# Substitutions in a minibinder against a Tenacibaculum Hsp90 ATPase activator homologue domain

The target is the Activator of Hsp90 ATPase homologue 1/2-like C-terminal domain-containing protein from Tenacibaculum, possibly a single domain of it.

Target sequence: MKPVIVTRIINKSKSEVWNTITNHSKMIQWFFNNIPDFKPEVGFTTEFNVNSGERNFLHVWRVTEVNPQNKIVCEWKYPEYVDKSLWVTFELKKISTNSTEFKVEALGIEYFESFNIPEFKRESCEGGWSYFSDNLKSYLEK

Starting binder sequence: SVREVVERAVEELERSGAAELYGFLRQLVERAEAGEDSEQLRRQLRFFAEKYGPVFEELYRELFR

All structures and effects described here come from computational prediction, and none is measured.

(1) The first candidate carries Phe24→Val in binder helix 2, where the phenylalanine packs against target Phe32, Tyr131 and Phe132. It ranks lower than the starting design, which is retained. Valine reaches the same three rings, but binder Leu21 loses its contact with target Phe132, and binder Arg31 and Arg43 each lose a hydrogen bond. The β-branched side chain may subtly shift how the helix sits.

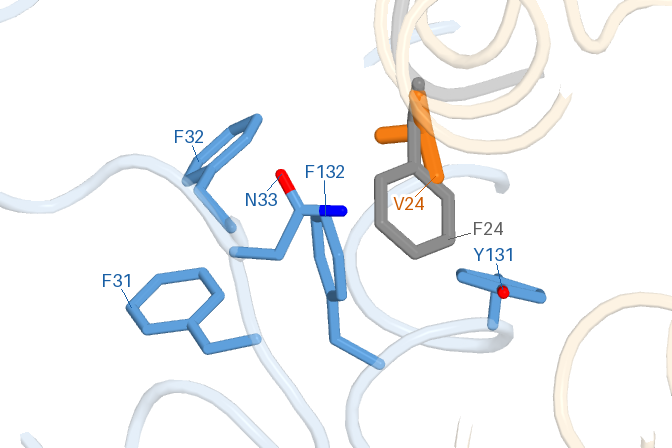
Phe24→Val beside target Phe32, Tyr131 and Phe132, with the old side chain gray, the new one orange and target residues blue. In every panel, a dashed line is a polar contact in that particular model; the discussion ignores those that don't recur across predictions.

(2) Leu21→His/Phe24→Arg/Arg43→Lys alters two residues lying on target Tyr131 and Phe132, along with a helix 3 arginine that hydrogen-bonds to target Gln29 and Asn135. The predicted effect is strongly negative, and the model cannot place the binder reliably. Polar groups probably suit the aromatic patch poorly, although no substitution is isolated.

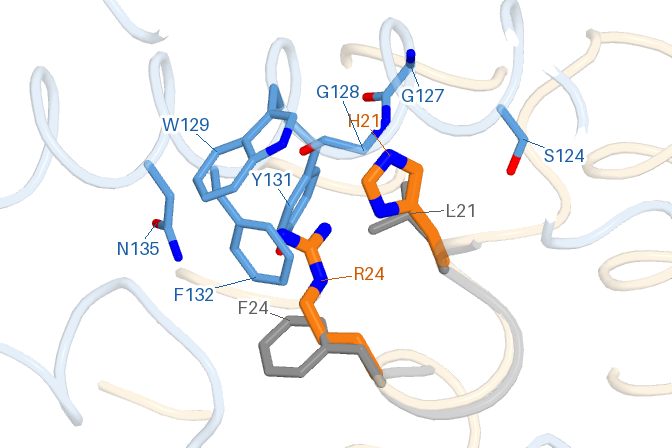
Phe24→Arg and Leu21→His, overlaid on the earlier pose, near target Gly128, Tyr131 and Phe132.

(3) In Leu21→Met/Gln40→Met/Phe47→Val, the original leucine contacts target Gly128, Tyr131 and Phe132, the glutamine grazes target Ile28, Gln29 and Asn33, and the phenylalanine covers target Tyr131, Asp134, Asn135 and Ser138. This candidate is far inferior by the score and has no dependable binding mode. Disturbing two of the side chains around target Tyr131 at once may be responsible.

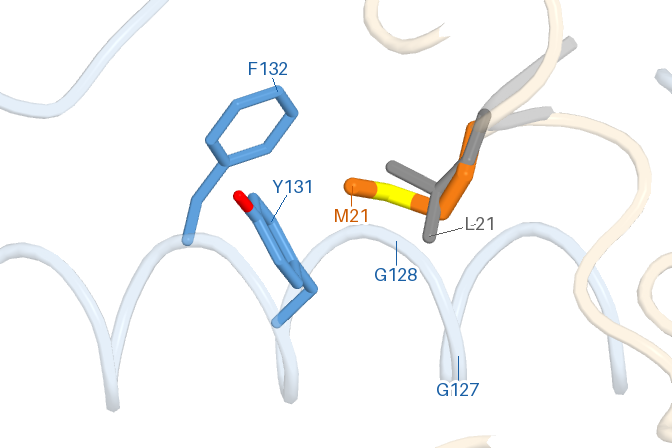
Leu21→Met, overlaid on the earlier pose, near target Gly128, Tyr131 and Phe132.

(4) Arg26→Lys replaces a helix 2 residue resting on the target loop at Ser52 and Gly53. Predicted binding is essentially unchanged, and the starting design stays. Lysine packs against target Ser52 and hydrogen-bonds to its backbone, so another long, basic side chain apparently serves equally well.

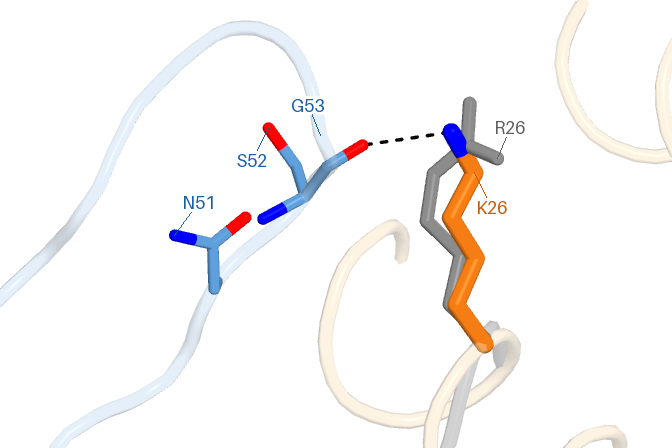
Arg26→Lys beside target Asn51, Ser52 and Gly53.

(5) Lys51→Arg changes a helix 3 residue that hydrogen-bonds to target Ser130, packs on Tyr131 and forms a salt bridge with Asp134. The candidate ranks lower. Arginine preserves only the salt bridge, and binder Arg26 and Arg31 also lose contacts. The broader guanidinium group seems to fit less well despite its identical charge.

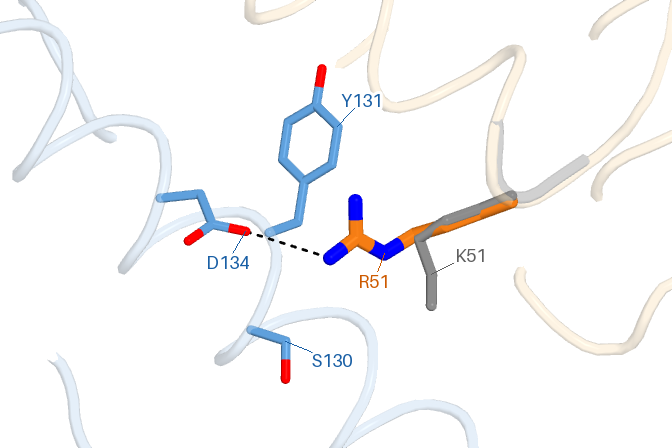
Lys51→Arg near target Ser130, Tyr131 and Asp134, with the earlier binder overlaid on the new pose.

(6) Arg26→Ala shortens the side chain that lies against target Ser52 and Gly53. Predicted binding is greatly reduced, and the binder's placement becomes uncertain. Since lysine is tolerated, the position probably needs the length to reach this loop, a positive charge, or both.

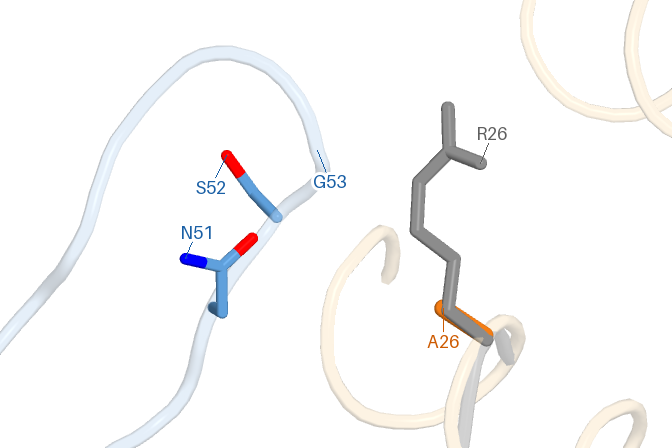
Arg26→Ala, overlaid on the earlier pose, near target Asn51, Ser52 and Gly53.

(7) Glu20→Met acts near the start of helix 2, where glutamate packs on target Ser124 and hydrogen-bonds to it through the main chain. The candidate is far superior by the score and becomes the best design so far. Methionine keeps both interactions and adds packing on target Cys125. A flexible, nonpolar chain likely suits this site better than a carboxylate, which is costly to bury and lies near target Glu119.

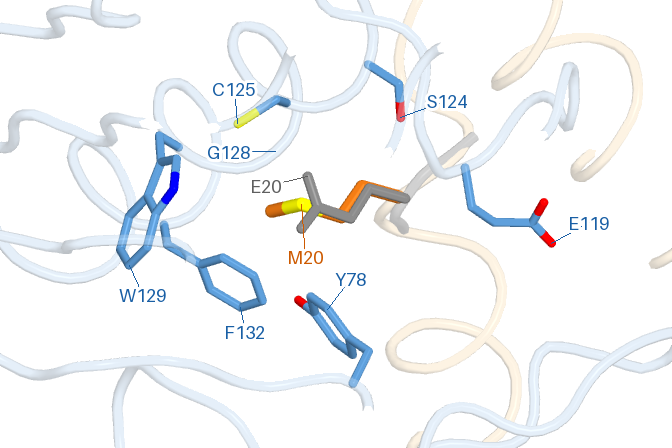
Glu20→Met among target Tyr78, Glu119, Ser124, Cys125 and Phe132.

(8) Ser16→Arg/Gln44→Arg/Phe47→Tyr combines a helix 1 position lacking steady contacts with two in helix 3. Binder Gln44 hydrogen-bonds to target Gln29 and Tyr131, while Phe47 packs on target Tyr131, Asp134 and Asn135. The predicted effect is negative relative to the best design so far. Arg44 bonds to target Asn33 and the backbone of Ile28, Gln29 and Phe31, Tyr47 bonds to target Asp134, and Arg16 only brushes target Glu123. However, binder Leu21 and Tyr22 lose packing, which may outweigh these gains.

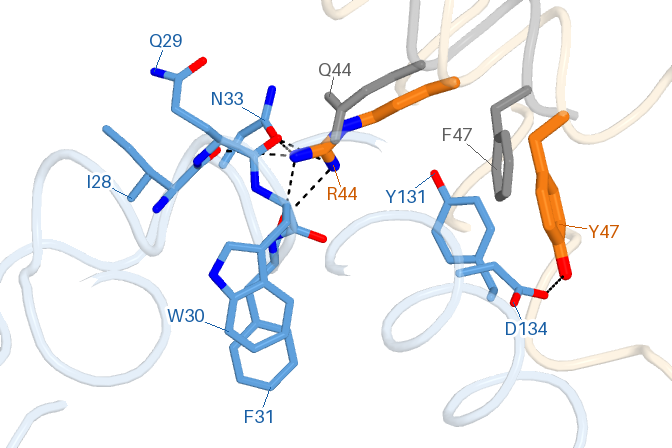
Gln44→Arg and Phe47→Tyr with target Ile28, Gln29, Phe31, Asn33, Tyr131 and Asp134.

(9) Ser16→Ala/Leu21→Gly/Phe47→Leu changes the same noncontacting serine, the leucine on target Gly128, Tyr131 and Phe132, and the ring on target Tyr131, Asp134 and Asn135. It ranks lower. Leu47 retains the ring's partners, but Ala16 and Gly21 make no steady contact, and binder Arg43 loses its interactions. Removing the leucine at 21 plausibly costs both hydrophobic burial and helix stability.

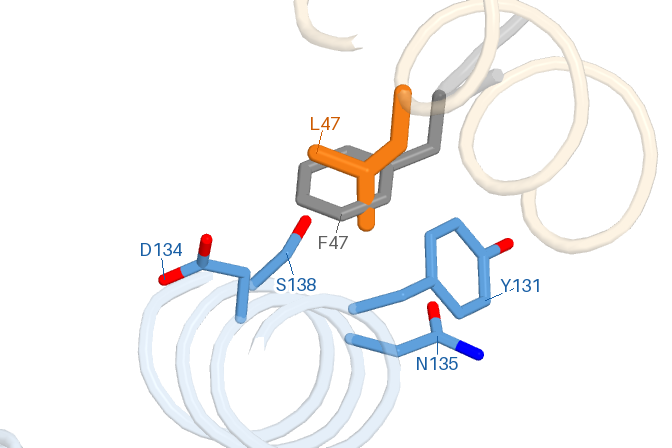
Phe47→Leu against target Tyr131, Asp134, Asn135 and Ser138.

(10) Phe24→Pro/Gln44→Arg/Phe47→Tyr repeats the helix 3 pair from candidate 8 and replaces the ring that meets target Phe32, Tyr131 and Phe132. Predicted binding is improved, and all three substitutions are carried forward. Arg44 again bonds to the backbone of target Ile28, Gln29 and Phe31 and packs on Trp30, while the Tyr47 hydroxyl can bond to target Asp134. Pro24 touches only target Phe132, so a large ring is evidently dispensable in this setting. Proline may seat the helix so that the polar contacts pay off, but its contribution is not isolated.

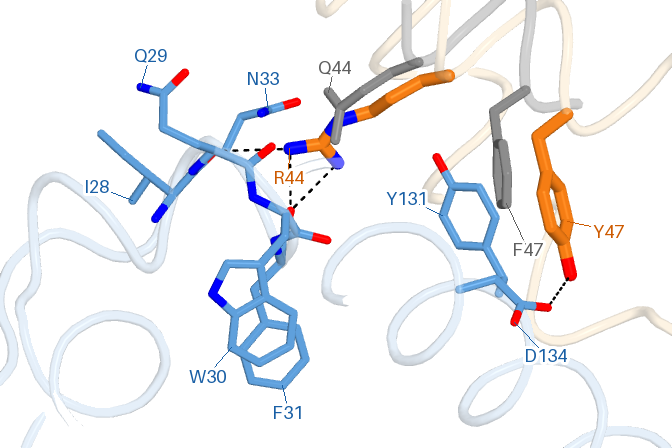
Gln44→Arg and Phe47→Tyr with target Ile28, Gln29, Trp30, Phe31, Tyr131 and Asp134.

(11) Gly17→Ala/Tyr22→Phe/Gly23→Gln involves a loop glycine sharing a backbone hydrogen bond with target Ser124, a tyrosine on target Ser52 and Glu119, and a glycine skimming target Val50 to Ser52. The candidate ranks far lower. Phe22 keeps its partners, Ala17 adds packing on target Glu123, and Gln23 meets target Val50 and Asn51. Binder Arg26, Gln27 and Arg31 all lose interactions, suggesting that bulk at the former glycines displaces helix 2.

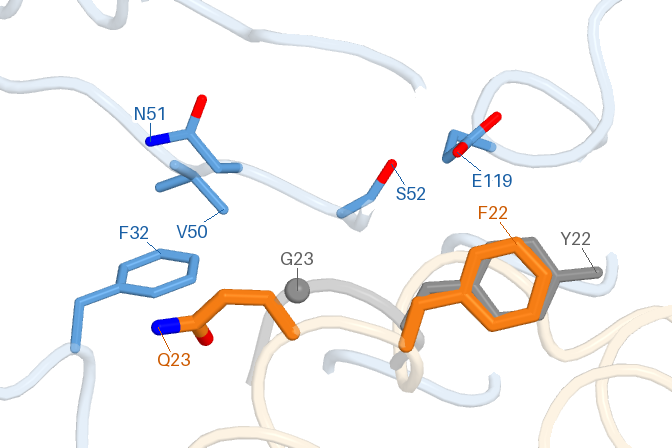
Gly23→Gln and Tyr22→Phe near target Val50, Asn51, Ser52 and Glu119.

(12) Met20→Trp/Gly23→Pro/Tyr47→Phe replaces the methionine now on target Ser124 and Gly128, the glycine near target Val50, and the tyrosine bonded to target Asp134. The predicted effect is strongly negative. Trp20 reaches target Val50, Phe57, His59 and Tyr78, and Pro23 presses on target Val50 and Ser52. Meanwhile, binder Arg26 leaves the Ser52 loop and Phe47 cannot make the Asp134 hydrogen bond. The extra packing may come at the price of these anchors.

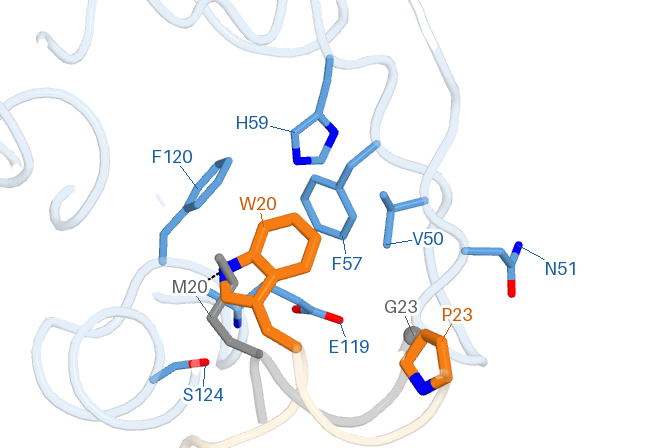
Met20→Trp and Gly23→Pro near target Val50, Phe57, His59, Glu119 and Ser124.

(13) In Ala18→Asp/Gln40→Met/Phe48→Ile, the alanine lightly touches target Ser124, the glutamine now hydrogen-bonds to target Gln29, and the phenylalanine packs on target Tyr131. Predicted binding is sharply reduced. Ile48 still meets target Tyr131, but Met40 only packs on Gln29, and binder Gly17 loses its backbone bond to target Ser124. Asp18 may disturb the neighbouring loop, though the three effects cannot be separated.

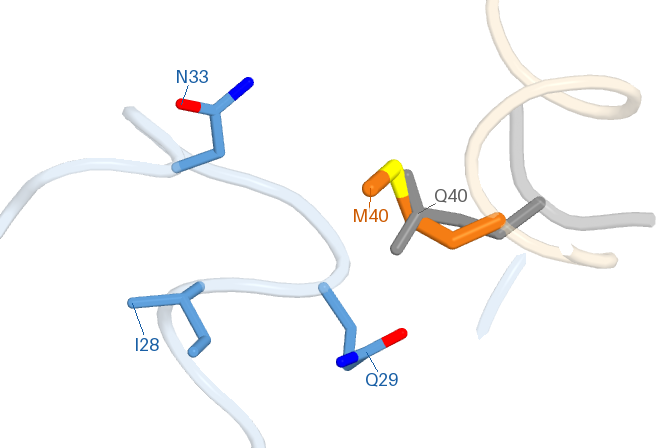
Gln40→Met beside target Ile28, Gln29 and Asn33.

(14) Val5→Ile changes a helix 1 residue with no steady target contact. The candidate ranks about level with the best design so far and is not adopted. Isoleucine likewise stays off the interface, as expected for a conservative exchange here.

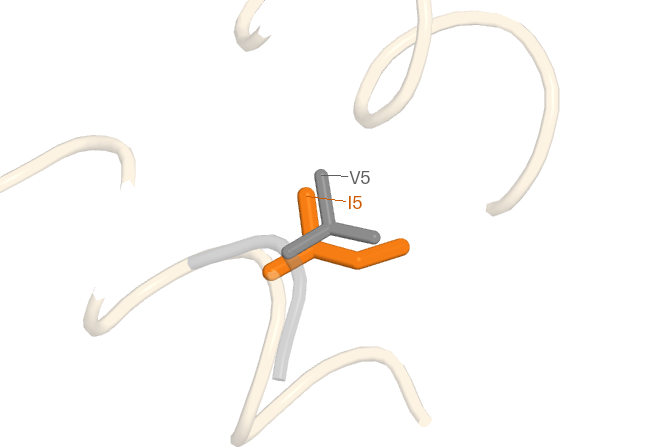
Val5→Ile, with no target residue near enough to be drawn.

(15) Val5→Ile/Ser16→Arg/Tyr22→Val again includes that noncontacting position, plus a serine now grazing target Glu123 and the tyrosine on target Ser52 and Glu119. It is superior by the score, and all three substitutions are kept. Val22 touches only target Ser52, while Arg16 remains at the fringe of target Glu123. Because Val5→Ile alone is neutral, the gain probably involves position 16 or 22, but the contacts do not explain it.

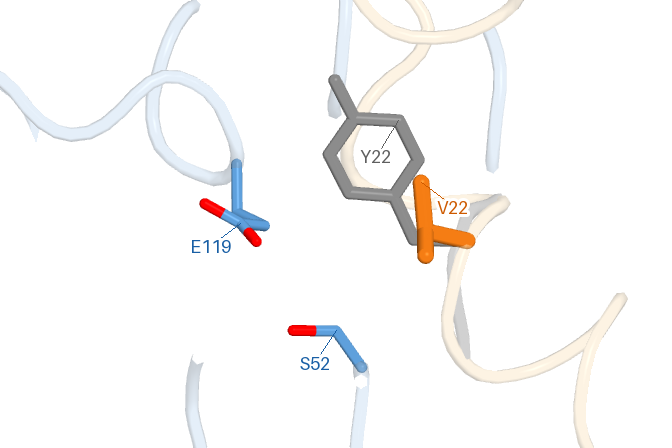
Tyr22→Val beside target Ser52 and Glu119.

(16) Arg43→Tyr replaces a residue that now lies near the like-charged target Lys142. This candidate ranks lower and is set aside. Tyrosine removes the potential repulsion and packs on target Asn135 and Ser138, but binder Gln40 loses its hydrogen bond to target Gln29. The rigid ring may shift this part of helix 3.

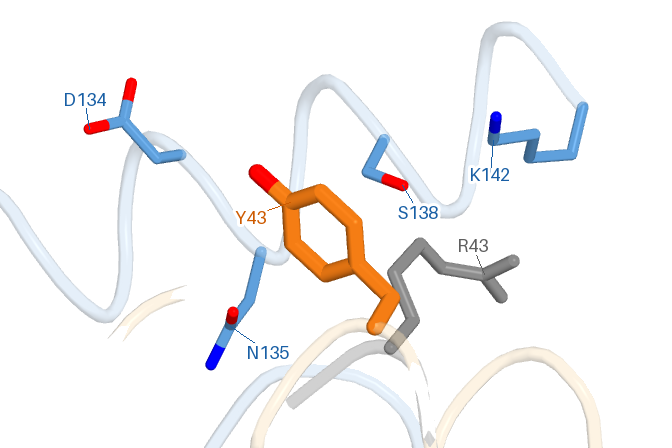
Arg43→Tyr near target Asp134, Asn135, Ser138 and Lys142.

The best design overall is candidate 15. It carries Val5→Ile/Ser16→Arg/Glu20→Met/Tyr22→Val/Phe24→Pro/Gln44→Arg/Phe47→Tyr, has a confidently predicted interface and ranks far higher than the start.

Final binder sequence: SVREIVERAVEELERRGAAMLVGPLRQLVERAEAGEDSEQLRRRLRYFAEKYGPVFEELYRELFR

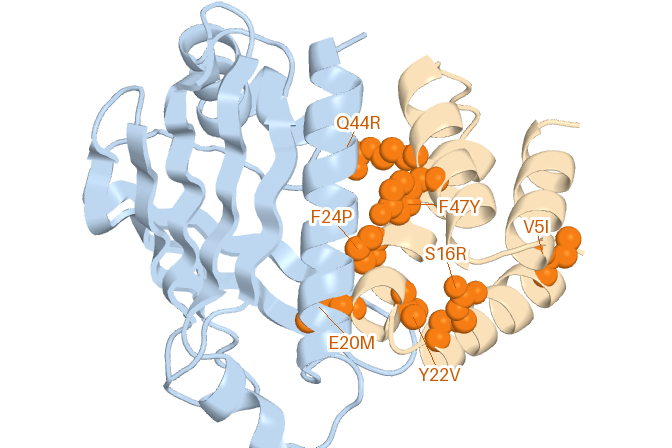
The final complex, with the target pale blue, the binder pale orange and side chains that differ from the start as orange spheres.

The predictions favor a binder that holds target Ser124 through the backbone of residues 17, 19 and 20, with a flexible, nonpolar side chain at 20. That methionine, finally packed on target Glu119, Phe120 and Ser124, is the clearest single gain. Binder Leu21, Tyr47 and Phe48 provide hydrophobic cover for target Tyr131, and Pro24 meets target Phe132. Position 26 needs a long, basic residue to reach the target's Ser52 loop. With support only from combined substitutions, the predictions also favor arginine at 44 for the backbone of target Ile28, Gln29 and Phe31, a hydroxyl at 47 for target Asp134, and glutamine at 40 for target Gln29.

Individually, they disfavor valine at 24, alanine at 26, tyrosine at 43 and arginine at 51. Grouped substitutions further caution against replacing Leu21, enlarging Gly17 or Gly23, and placing tryptophan at 20 or aspartate at 18. New contacts tend not to help when established ones are lost elsewhere.